# Substitutions in a nanobody against rice germin-like protein 3-1

The target is germin-like protein 3-1 from Oryza sativa subsp. japonica.

Target sequence: DPDLLFDYCVADTAAATAAGAFHLNGLACIDPALARADHFATSALSRATNPAATLYGFNATLTSPAASLPGANAQGLAMARIDLAPGGMAPPHSHPRASEAALVLSGSVLVGFADTSYRLYTQLLRAGEAFVFPRAMVHFLYNMDTAAPAVVLSGLNSQSPGAQLVPFSAFRTEPRLPDEVLKKAFKITGQDVQRIQKHLGGL

Starting nanobody (VHH), numbered sequentially along the chain: QLQLVESGGGLVQAGGSMRLSCAASRNVINYYMGWHRQAPGKQRELVAKIRGGSTTYADSVKGRFTISRDNTKNTVYLQMNSLKVEDTAVYYCAALGPNGITYYWGQGTQVTVSS

All structures and effects on binding are computed predictions, not measurements.

## CDR2 and the middle of CDR3

Trial 1 combines Arg51His in the binder's CDR2 with Gly100Met in CDR3. Arg51 only grazes target Glu174, and Gly100 lies just within reach of target Leu165. Predicted binding is essentially unchanged, and the starting design remains the parent sequence. His51 hydrogen-bonds to Glu174 and Met100 rests against target Phe168, but contacts with target Ala53 and Gly201 are lost elsewhere, which may offset these additions.

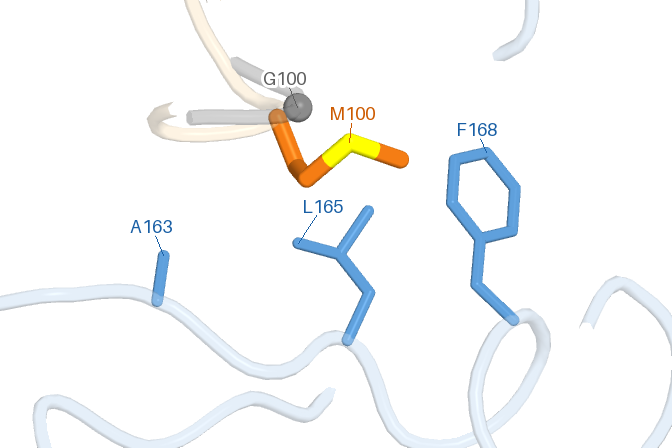
Gly100Met near target Ala163, Leu165 and Phe168, with the old side chain in gray, the new one in orange and target residues in blue. Dashes in these pictures mark polar contacts in a single prediction; some don't hold up in repeat predictions, and the text doesn't count them.

## CDR3 along the target strand

Trial 2 makes Tyr103Leu. The binder's tyrosine lies against target Thr54, Asn59 and Leu203, hydrogen-bonding through its backbone to Asn59 and through its hydroxyl to the Leu203 backbone. The modelled interaction gets much weaker. The binder cannot be placed reliably, plausibly because leucine supplies neither the broad ring nor the hydroxyl.

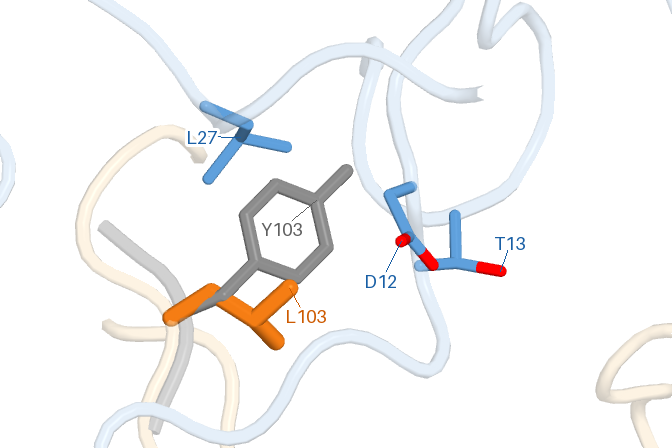
Tyr103Leu, with the old binder overlaid on the new pose near target Asp12, Thr13 and Leu27.

Trial 3 pairs Ile101Leu with Thr102Gly. Ile101 sits among target Phe58, Ala60, Leu62 and Ala163 and pairs its backbone with that of Ala60, while Thr102 touches Ala60 and hydrogen-bonds to its backbone. The result is a large predicted loss, and neither substitution is kept. No dependable pose emerges, and this trial alone cannot separate the two effects.

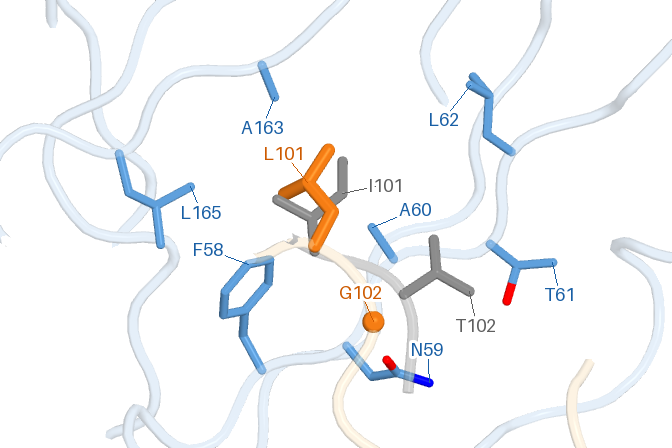
Ile101Leu and Thr102Gly beside the target strand from Phe58 to Leu62.

Trial 4 makes Ile101Leu alone, in the same hydrophobic patch. Predicted binding is improved, and this variant becomes the parent sequence. Leu101 keeps the contacts with target Phe58 and Ala163 and the backbone bond to Ala60, while binder Leu96 now meets target Leu203. Leucine touches less of the patch, so its advantage may lie in a shape that lets CDR3 settle better. The comparison also implicates Thr102Gly in the preceding loss, perhaps because glycine removes a hydrogen bond and loosens the backbone.

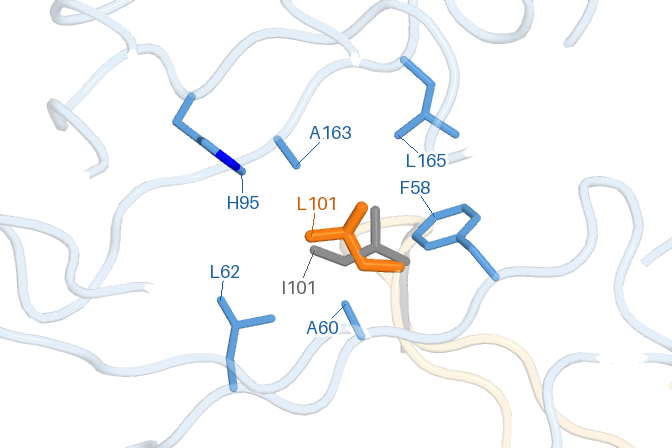
Ile101Leu among target Phe58, Ala60, Leu62 and Ala163.

Trial 5 applies Tyr103Leu to the new parent sequence, where the tyrosine still spans target Thr54, Asn59 and Leu203. By the model, the variant is far less likely to bind. Its placement is uncertain, and Leu101 apparently cannot make up for the missing tyrosine.

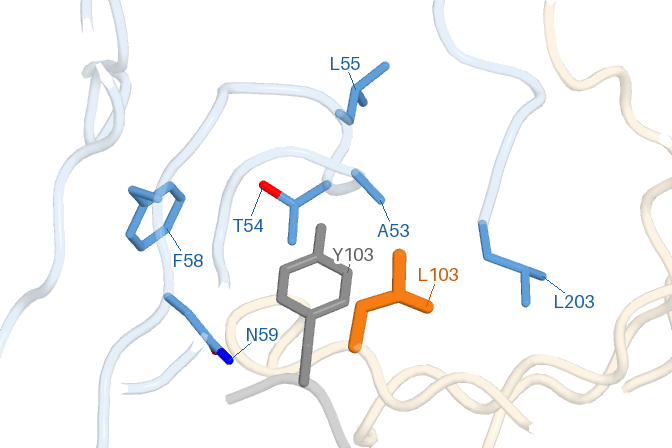
Tyr103Leu near target Thr54, Asn59 and Leu203.

## CDR1 together with CDR3

Trial 6 joins Tyr32Glu in CDR1 to Tyr103Leu. Tyr32 makes only glancing contact with target Arg172, Glu174 and Leu203, and Tyr103 holds the contacts just described. Predicted binding is reduced, so the parent sequence stands. A glutamate could in principle pair with Arg172, but there is no trustworthy pose to show it.

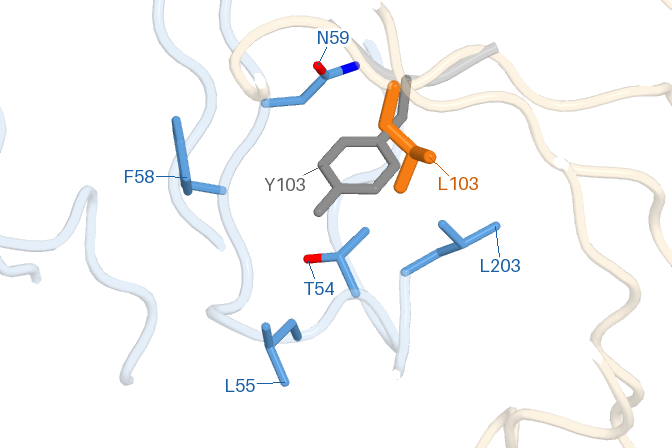
Tyr103Leu in the trial 6 variant, with target Thr54, Leu55, Asn59 and Leu203.

Trial 7 replaces the same two tyrosines through Tyr32Arg and Tyr103Leu. The predicted loss is large, and the binding geometry is again unresolved. The shared Tyr103Leu could account for both losses. The milder outcome with glutamate might reflect the positive charge of target Arg172, although neither substitution at position 32 is tested alone.

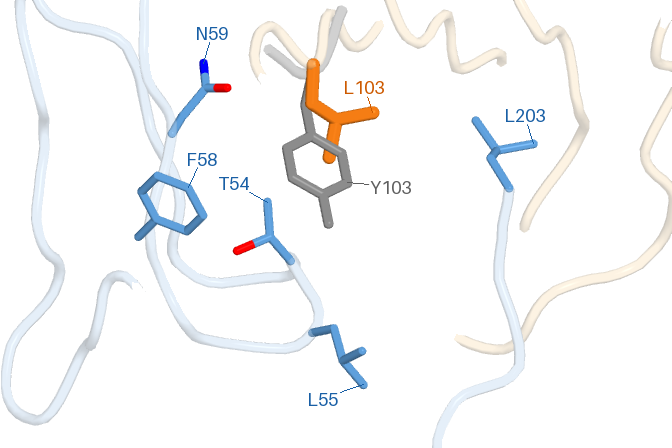
Tyr103Leu in the trial 7 variant, with target Thr54, Phe58, Asn59 and Leu203.

## CDR2 and the target's charged edge

Trial 8 introduces Ser54Arg, replacing a binder serine that just brushes target Glu174. The modelled interaction is about as strong as before, and the substitution is not kept. Arg54 lies against target Glu174 and Arg176, and the backbone of binder Gly52 gains a hydrogen bond to Glu174. Repulsion from Arg176 and lost packing at binder Leu96 and Thr102 may cancel any benefit.

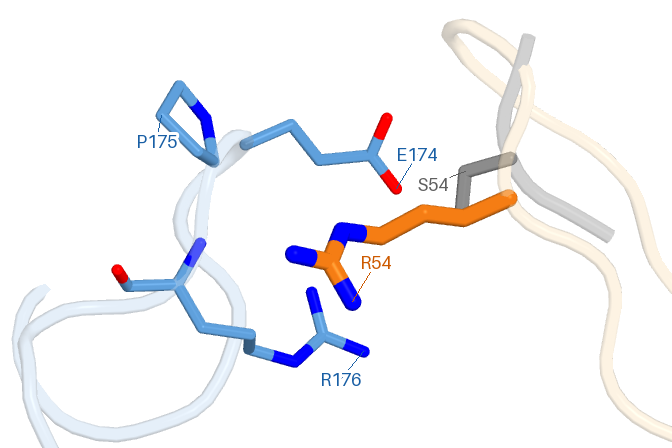
Ser54Arg beside target Glu174, Pro175 and Arg176.

Trial 9 makes Lys49Gly. The binder's lysine hydrogen-bonds to the backbone of target Gly201 and Gly202, touches Gly201 and Leu203, and sits close to target Arg172. The modelled interaction gets stronger, and the substitution enters the parent sequence. Gly49 has no stable contact with the target, and binder Tyr32 gains a contact with Leu203 as Leu96 loses one. Removing a positive charge near Arg172, or making room for the end of the target chain, probably outweighs the lost hydrogen bonds.

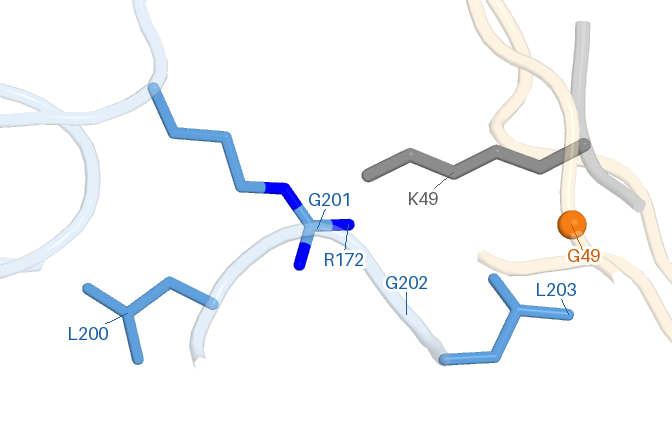
Lys49Gly near target Arg172 and the segment from Leu200 to Leu203.

Trial 10 tests Ser54Glu, with the serine still at the fringe of target Glu174. There is no clear predicted gain or loss, and the parent sequence stays the same. Glu54 forms a salt bridge with target Arg176 but also approaches the negative Glu174. Either charge at this position thus meets both an opposite and a like charge, which may explain why neither helps alone.

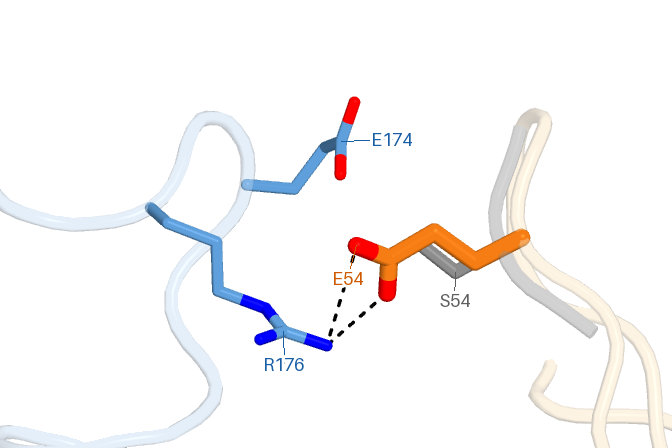
Ser54Glu with target Glu174 and Arg176.

## Across CDR2 and CDR3

Trial 11 combines Thr56Tyr with Leu101Tyr. Thr56 rests on target Gly201, while Leu101 contacts target Phe58 and Ala163 and bonds to the Ala60 backbone. Predicted binding is sharply reduced, and the pair is discarded. The model finds no reliable arrangement. A tyrosine may be too bulky at either site, but the two effects are not separated.

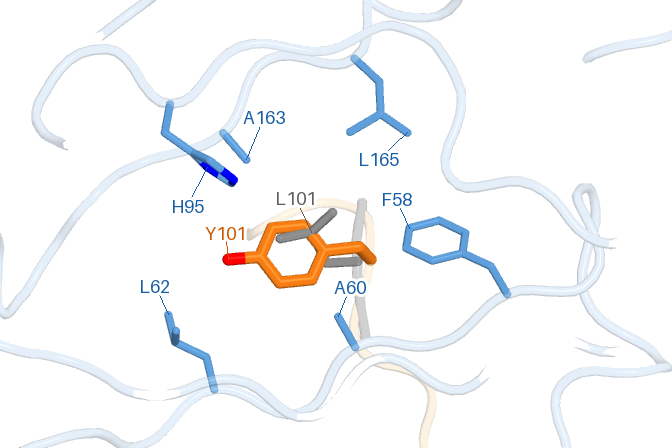
Leu101Tyr among target Phe58, Ala60, Leu62 and Ala163.

Trial 12 pairs Ser54Glu with Gly97Ser. Ser54 lightly touches target Glu174, and Gly97 in CDR3 has no persistent target contact. A slight predicted gain follows, and both substitutions pass into the parent sequence. Glu54 again bridges to target Arg176 while close to Glu174, Ser97 makes no lasting contact, and binder Asn99 now reaches target Ala163. Since Ser54Glu alone makes little difference, Ser97 probably contributes, by itself or with Glu54. It may restrain the loop, but direct contacts do not explain its effect.

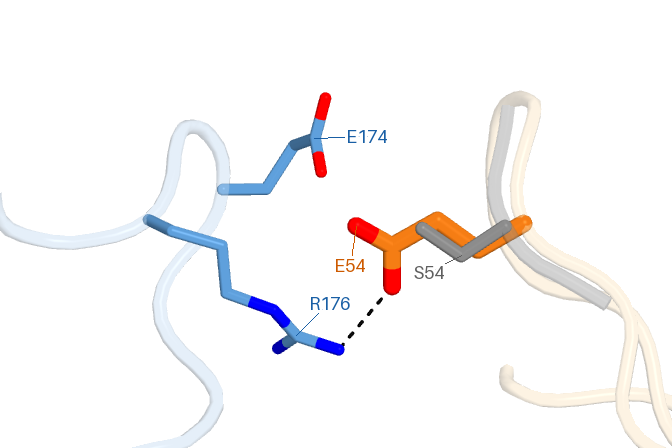
Ser54Glu in the trial 12 variant, beside target Glu174 and Arg176.

Trial 13 makes Leu101Tyr and Thr102Tyr. Leu101 occupies the patch at target Phe58 and Ala163, and both binder residues hydrogen-bond to the backbone of target Ala60. The variant is much less likely to bind, by the model, and is set aside without a credible pose. Both variants carrying Tyr101 show large predicted losses, which suggests crowding in the patch, though each carries another substitution that could be responsible.

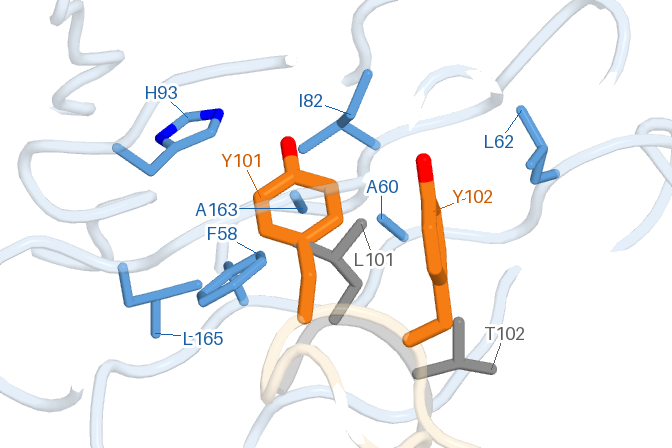
Leu101Tyr and Thr102Tyr near target Phe58, Ala60, Leu62 and Ala163.

Trial 14 makes Tyr103Leu in the current parent sequence. Here the tyrosine lies against target Thr54 and Leu203, bonding through its hydroxyl to the target Leu55 backbone and through its own backbone to Asn59. The modelled interaction gets weaker, and the tyrosine is retained. Leu103 preserves the Thr54 contact and the Asn59 bond but reaches neither Leu55 nor Leu203. Binder His36 also loses its packing against Leu203, while binder Arg51 gains contacts with target Gly201. Leucine seems unable to link the region around Thr54 to the end of the target chain as tyrosine does.

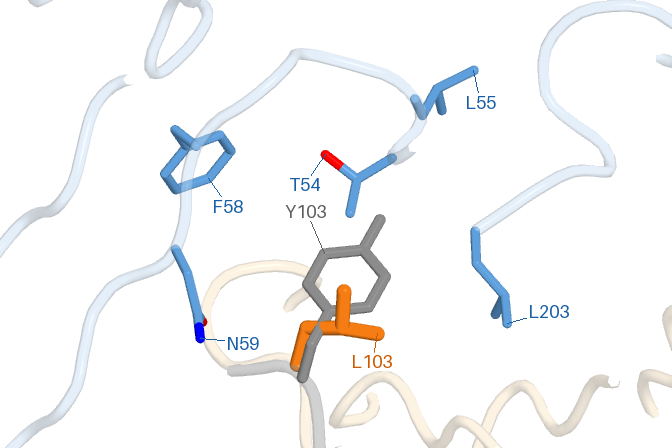
Tyr103Leu with target Thr54, Leu55, Asn59 and Leu203.

## The whole interface

The best design comes from trial 12 and carries Lys49Gly, Ser54Glu, Gly97Ser and Ile101Leu. Its predicted binding is greatly improved over the start, and its interface is modelled with moderate confidence.

Final sequence: QLQLVESGGGLVQAGGSMRLSCAASRNVINYYMGWHRQAPGKQRELVAGIRGGETTYADSVKGRFTISRDNTKNTVYLQMNSLKVEDTAVYYCAALSPNGLTYYWGQGTQVTVSS

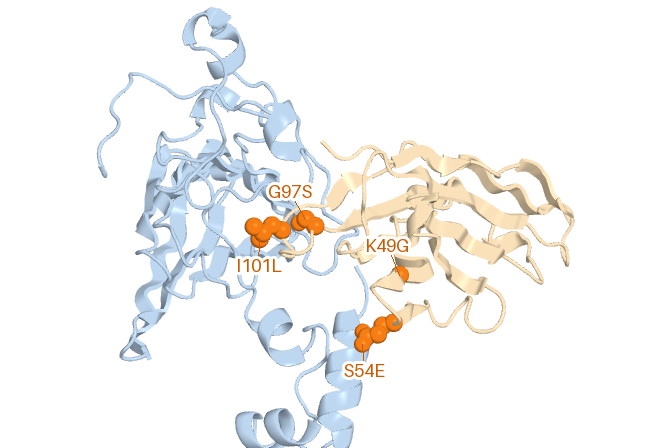
The final complex, with the target in pale blue, the binder in pale orange and side chains that differ from the start as orange spheres.

The predictions favor a binder anchored by CDR3 positions 101 to 103. Leucine suits position 101 better than isoleucine, fitting against target Phe58 and Ala163 while its backbone pairs with Ala60. Threonine at 102 adds a side-chain hydrogen bond to the same strand. Tyrosine at 103 offers a ring for target Thr54 and Leu203 and a hydroxyl for the nearby backbone.

Around this core, the predictions favor glycine over lysine at binder position 49, near target Arg172 and the chain end. Glutamate at 54 together with serine at 97 adds a little, whereas a charge at 54 alone brings no clear benefit. The clearest thing to avoid is leucine at 103, which reduces predicted binding in every background tried. Glycine at 102 and tyrosine at 56, 101 or 102 also look unfavorable, although that evidence comes only from paired substitutions.